# Reshaping a minibinder's interface with an Ottowia ferredoxin subunit

Target, the ferredoxin subunit of a non-heme iron oxygenase from Ottowia (possibly a single domain): MNDWIAVATEGELFEGAAIAVTPIDDEIAIYKTEAGEVFATDNICTHDGHGRLCDGWLEGYEIECPLHQGRFDIRSGEATLAPCSDAIRSYAAKIEDGRVWLRLVD

Starting minibinder, 87 residues: QKSVKEVLLEEMEAVVRKEGSQEELEEFLRLKEELEAGEETTPRELYKAVKRRLRALRRLKSRRIARKLAPIVLNVLKKAAARAARQ

Here is the predicted structure of the unmutated complex.
Amino acid sequence: MNDWIAVATEGELFEGAAIAVTPIDDEIAIYKTEAGEVFATDNICTHDGHGRLCDGWLEGYEIECPLHQGRFDIRSGEATLAPCSDAIRSYAAKIEDGRVWLRLVD
Amino acid sequence: QKSVKEVLLEEMEAVVRKEGSQEELEEFLRLKEELEAGEETTPRELYKAVKRRLRALRRLKSRRIARKLAPIVLNVLKKAAARAARQ
């Protein structure tokens, strides 16, 4: 049982970058590493409720929030650098058949 | 008609001239010359090239301006890629 939804085209997602999608009320960030791996988390930084992670700096598996430079691991959603301390949710994501797919529930 | 690279460099330069020091402007103008000499034409190629250079600036004393430029680069290039994908 698995509810994959198509949320973007592959061309919208560059290696080393992220995009935001809104398949539900909450914004979700989809990341592509420089090696081509794809991950997803909530898009709003938990530190201040305003920083959009899709606009941040992705280095390796860490996304740096653009407002206060806290960081999260994009694989797990764990906060990895202050001021961020509360984890964000992570989701399964993949690229298949030229599309970016997201699974909101396991 | 302006290319994606020309639009990108103009948007970046505007930010650097408004918010950067003289030293940061000089560093940006060197980056601009390197990109203008390069063969990158697609948004994806340009992003890779610019991010490499911004990574270097983040490691030096120019970290502040590099942080301001990164979202500009993403916005311009994502819009250009979206237009290309819809044609």

Helices 3 and 4 of the binder lay across two aromatic target residues, Phe14 in a loop and Trp57 in a strand. Around these, the target offered accessible backbone and the acidic side chains of Glu15, Glu34, Asp55, Glu59 and Glu64. All structures and binding effects here were calculated with a model, not measured. Each round mutated the incumbent, the best design up to that point, and was compared with it.

## Round 1: R44N + K78R

Binder Arg44 touched target Phe14, hydrogen-bonded to the Leu13 backbone and paired with Glu15, but sat near the like-charged Lys32. Binder Lys78 bonded to the target's Ala18 backbone. Predicted affinity rose, and both mutations were carried forward.

Asn44 kept the Phe14 contact and bonded to the Glu15 backbone, while binder Lys48 took over the salt bridge. Arg78 added the target's Cys54 backbone and Asp55 as partners. Relieved repulsion and arginine's extra hydrogen-bond donors may both have helped.

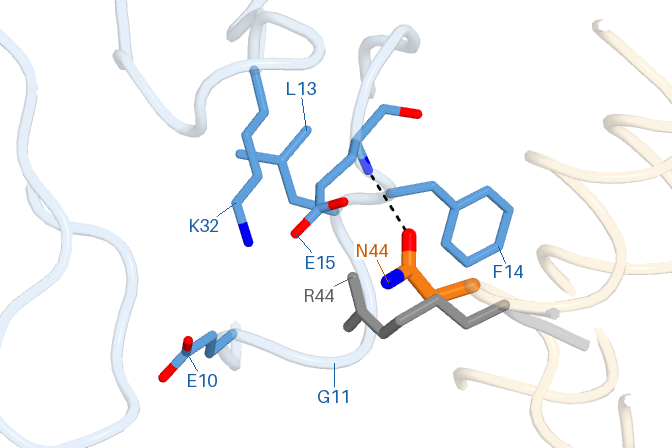
R44N near target Leu13, Phe14, Glu15 and Lys32, with the old side chain gray, the new one orange and the target blue. These views use one predicted model apiece and draw its polar contacts as dashes; the text counts only contacts that most of the models share.

## Round 2: N44A + R55A

Binder Asn44 touched target Phe14 and the Glu15 backbone; binder Arg55 lay against Trp57 and formed salt bridges with Glu34 and Glu59. The calculation strongly disfavored the pair.

Ala44 only grazed Phe14, and Ala55 had no lasting partner. Stripping polar contacts from both positions probably explains the loss.

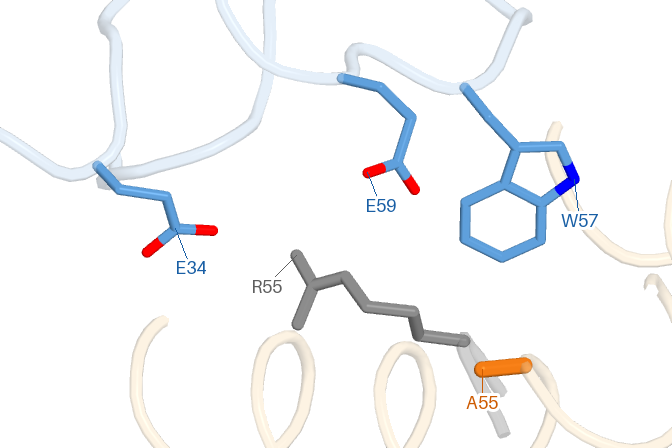
R55A beside target Glu34, Trp57 and Glu59.

## Round 3: L54Q + R78A

Binder Leu54 rested on target Trp57, and binder Arg78 engaged Ala18, Cys54 and Asp55. Predicted affinity fell sharply.

The model could not place this binder reliably, so its contacts are unknown. Glutamine plausibly suits an aromatic face less well than leucine, and alanine cannot supply arginine's bonds.

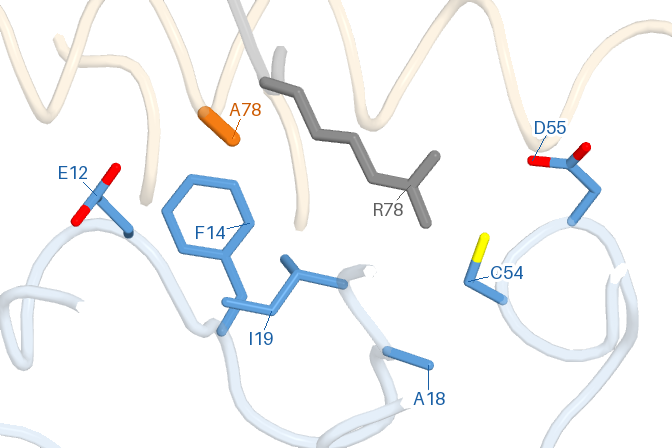
R78A with target Ala18, Cys54 and Asp55.

## Round 4: R55L + A70S

Binder Arg55 bridged target Glu34 and Glu59, and both it and binder Ala70 touched Trp57. The calculation disfavored this variant.

Leu55 and Ser70 still met Trp57, but position 55 lost its salt bridges. New ones, from binder Arg59 to target Glu59 and binder Arg67 to Glu64, apparently did not compensate fully.

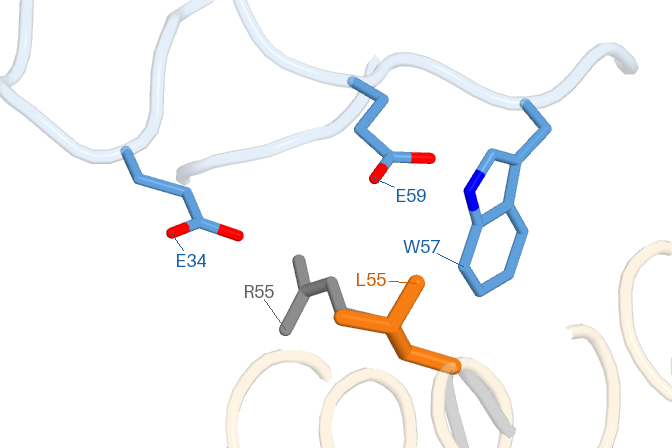
R55L among target Glu34, Trp57 and Glu59.

## Round 5: P43S + R55V

Binder Pro43 sat against target Phe14, while binder Arg55 spanned Glu34, Trp57 and Glu59. A large fall in predicted affinity followed.

Ser43 retained the Phe14 contact, but Val55 hardly reached Trp57. Valine is short, uncharged and a poor helix former, any of which could have contributed.

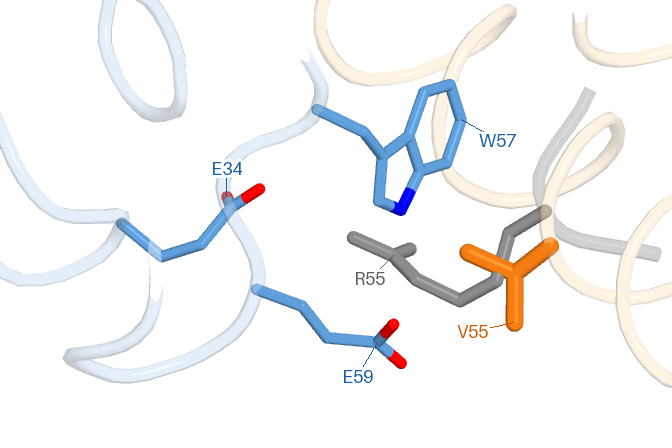
R55V next to target Glu34, Trp57 and Glu59.

## Round 6: Y47R + R55A

Binder Tyr47 covered target Phe14 and Ala17, and binder Arg55 paired with Glu34 and Glu59. The combination was heavily disfavored by the calculation.

No dependable binding arrangement emerged. R55A had left a placeable complex in round 2, which hints that losing the tyrosine ring added damage, though the accompanying mutations differed.

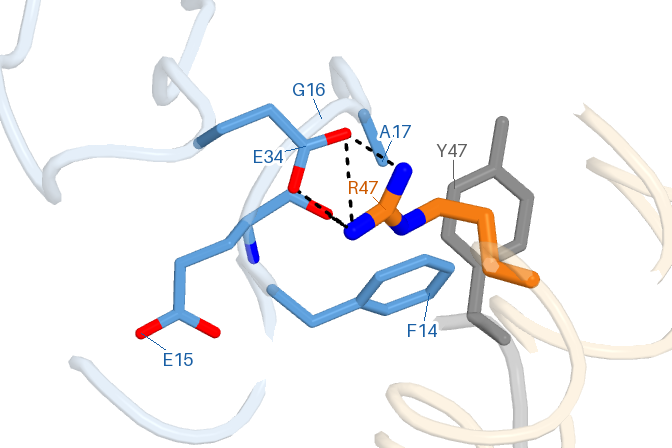
Y47R by target Phe14, Gly16 and Ala17.

## Round 7: R58N + L77M

Binder Arg58 touched target Trp57 and paired with Glu64; binder Leu77 leaned on Phe14. Predicted affinity fell.

Both replacements kept their aromatic neighbors, but Asn58 bonded to the target's Pro66 backbone in place of Glu64. The binder shifted, and its Asn44 and Lys48 lost Glu15. That rearrangement makes the cost hard to assign.

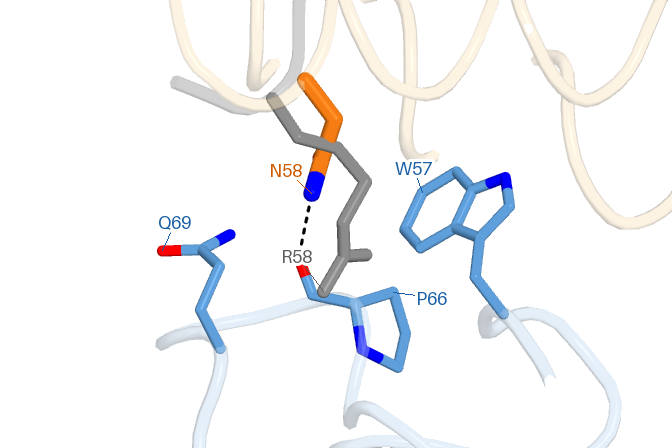
R58N near target Trp57, Pro66 and Gln69, with the old binder superposed on the new pose.

## Round 8: A70K + A82R

Binder Ala70 contacted target Trp57, whereas binder Ala82 only skimmed Glu12. Together, the mutations lowered predicted affinity steeply.

Lys70 stayed on Trp57 and bonded to the Gly56 backbone, while Arg82 remained marginal. Binder Arg67, Leu74 and Ala85 lost their respective contacts with target Gln69, Asp55 and Thr9, suggesting that helix 4 was less well seated.

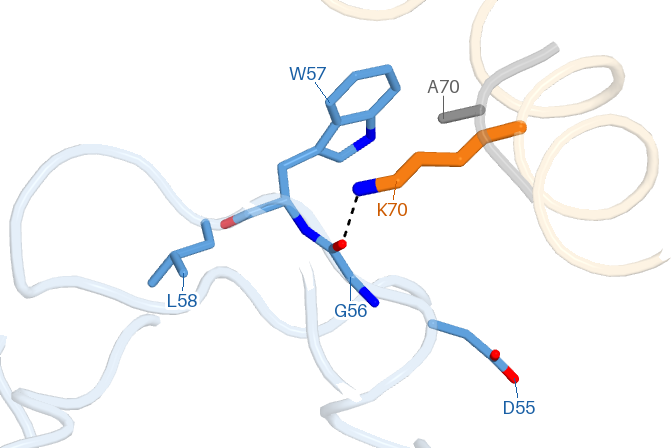
A70K alongside target Asp55, Gly56 and Trp57.

## Round 9: K48D + R78K

Binder Lys48 paired with target Glu15, and binder Arg78 held Asp55 and nearby backbone. The calculation came out strongly against the variant.

Its position on the target was uncertain. Lys78 had been compatible with a defined interface in the starting design, so repulsion between Asp48 and Glu15 is a plausible but unisolated contributor.

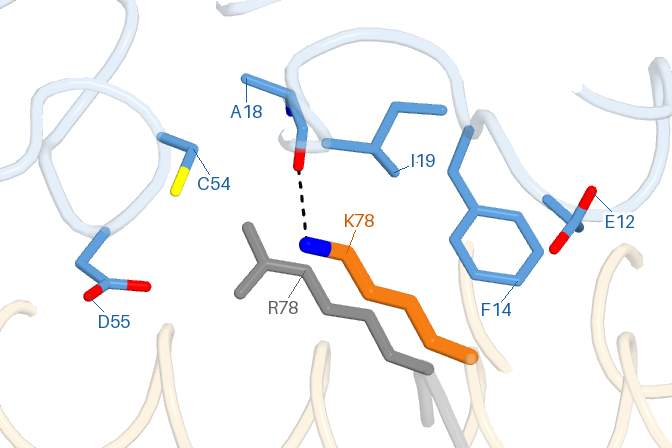
R78K near target Ala18, Cys54 and Asp55.

## Round 10: K51V + L74Y

Binder Lys51 touched target Trp57 and bonded to the backbones of Gly16 and Leu58; binder Leu74 rested against Asp55. Predicted affinity dropped a long way.

Val51 made no persistent contact. Tyr74 reached target Phe14, Ile19 and the Glu12 backbone, but the binder moved and its Arg55 lost the salt bridge to Glu59. The missing backbone bonds or the added bulk could have displaced it.

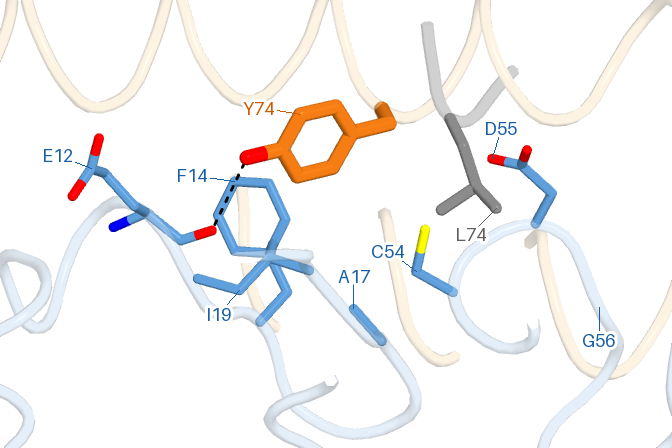
L74Y amid target Glu12, Phe14, Ile19 and Asp55.

## Round 11: P43V + R58Y

Binder Pro43 touched target Phe14, and binder Arg58 met Trp57 and Glu64. This pair was strongly disfavored by the calculation.

Val43 and Tyr58 preserved the aromatic contacts, though the link from position 58 to Glu64 became a hydrogen bond, and binder Asn44 left Phe14. Losing the charge may have mattered, but these modest changes do not explain so large a fall.

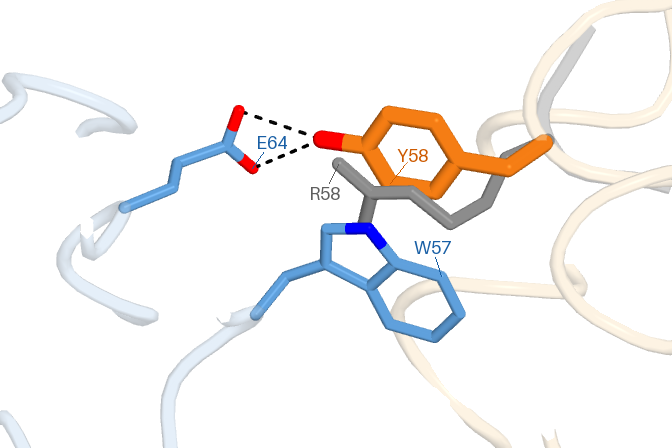
R58Y with target Trp57 and Glu64.

## Round 12: R55E + L77H

Binder Arg55 balanced the charges of target Glu34 and Glu59, while binder Leu77 contacted Phe14. The result was a steep decline in predicted affinity.

Glu55 put a negative charge beside those same acids. His77 gained bonds to the target's Glu12 and Phe14 backbones, but repulsion probably outweighed any benefit.

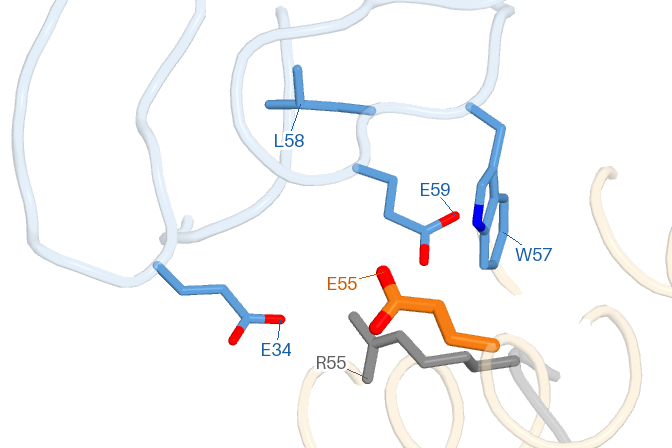
R55E facing target Glu34, Trp57 and Glu59.

## Round 13: R55N + A81H

Binder Arg55 linked target Glu34 and Glu59 beside Trp57, and binder Ala81 nestled against Phe14. Predicted affinity fell markedly.

Asn55 hydrogen-bonded to Trp57 but lost the acids. His81 added contacts with target Gly11 and Glu12, while binder Ala85 left Thr9. Neutral polar contacts seemed a poor substitute for the salt bridges, and histidine may also have crowded helix 4.

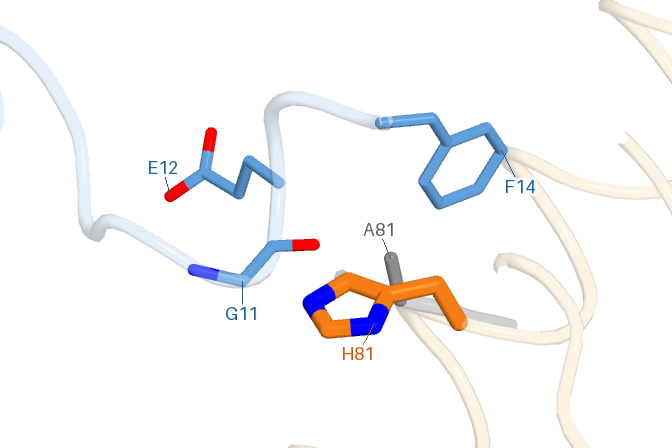
A81H against target Gly11, Glu12 and Phe14.

## Round 14: K48A + R55H

Binder Lys48 paired with target Glu15, and binder Arg55 with Glu34 and Glu59. The calculation disfavored these mutations by a wide margin.

Ala48 lost touch with the target, and His55 kept only Trp57. Histidine is shorter than arginine and usually neutral, so both changes likely weakened attraction to this acidic surface.

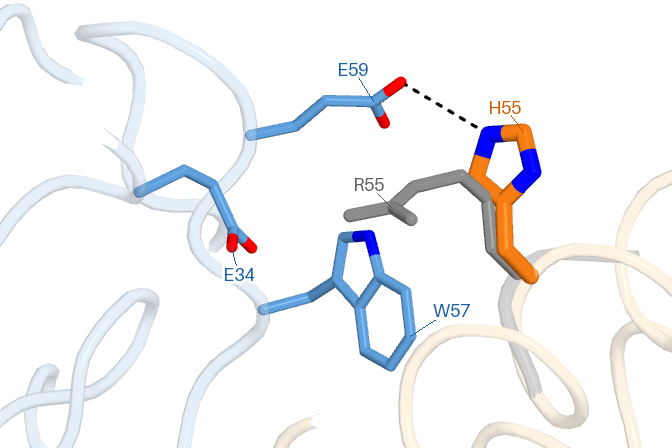
R55H beside target Glu34, Trp57 and Glu59.

## Round 15: K51R + A70I

Binder Lys51 bonded to the target's Gly16 and Leu58 backbones, and both it and binder Ala70 touched Trp57. The calculation favored the pair, and this design became the incumbent.

Arg51 kept the backbone bonds and added salt bridges to Glu34 and Glu59. Ile70 presented a larger nonpolar surface to Trp57, and binder Tyr47 bonded to the Gly16 backbone. Either mutation may have driven the gain, which came despite binder Asn44 and Lys48 releasing Glu15.

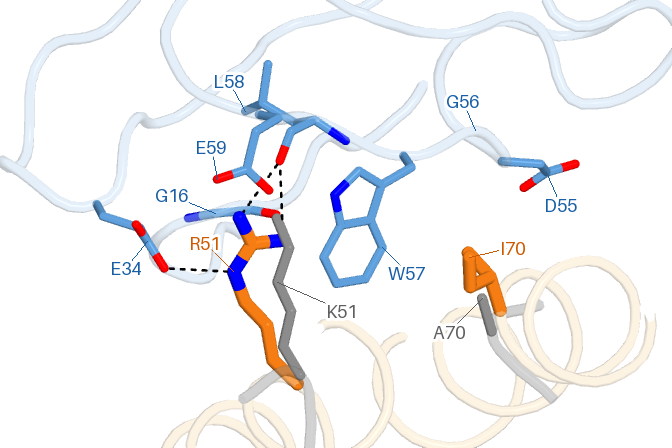
K51R and A70I around target Gly16, Glu34, Trp57, Leu58 and Glu59.

## Round 16: L54A + R55A

Binder Leu54 and Arg55 both lay against target Trp57, with Arg55 also bridging Glu34 and Glu59. Predicted affinity fell far below the incumbent's.

Both alanines still touched Trp57, but presumably covered less of it, and position 55 lost its salt bridges. Having Arg51 nearby did not rescue the design.

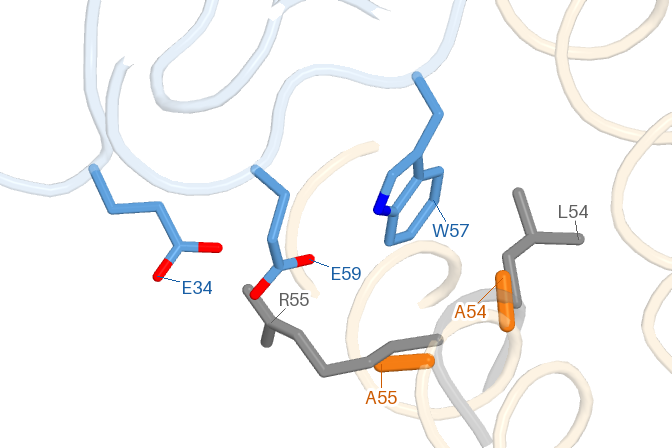
R55A and L54A by target Glu34, Trp57 and Glu59.

## The resulting design

The best design came from round 15 and carried R44N + K51R + A70I + K78R. Its interface was modelled with confidence, and its predicted affinity was far above that of the start.

Final sequence: QKSVKEVLLEEMEAVVRKEGSQEELEEFLRLKEELEAGEETTPNELYKAVRRRLRALRRLKSRRIARKLIPIVLNVLRKAAARAARQ

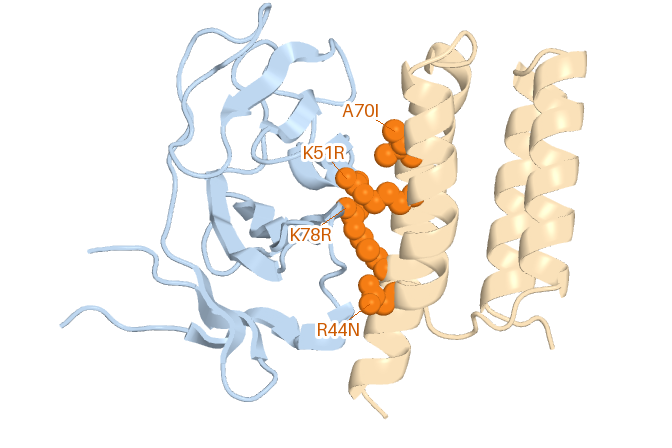
The whole final complex, with the target pale blue, the binder pale orange and side chains that differ from the start as orange spheres.

## What the predictions favor against this target

The predictions favored covering both of the target's aromatic residues. Binder Pro43, Asn44, Tyr47, Leu77 and Ala81 surrounded Phe14, while Leu54, Ile70 and the arginines at 51, 55 and 58 enclosed Trp57. Nonpolar side chains at 54 and 70 appeared to suit that ring.

Around this core, the calculation favored long, positive side chains on the binder: Arg51 and Arg55 for target Glu34 and Glu59, Arg58 for Glu64, and Arg78 for Asp55. Arg51 and Arg78 also bonded to target backbone. Every variant lacking Arg55 was disfavored, making it the most consistent feature to keep, whereas the salt bridge to Glu15 appeared dispensable.

The predictions argued against acids at binder positions 48 and 55, short side chains at 51, 55 and 78, and replacing Tyr47 with arginine. Variants with lysine at 70, tyrosine at 74 or histidine at 77 or 81 also fared poorly despite making new hydrogen bonds. Because all mutations came in pairs, each of these single-position preferences remains an inference.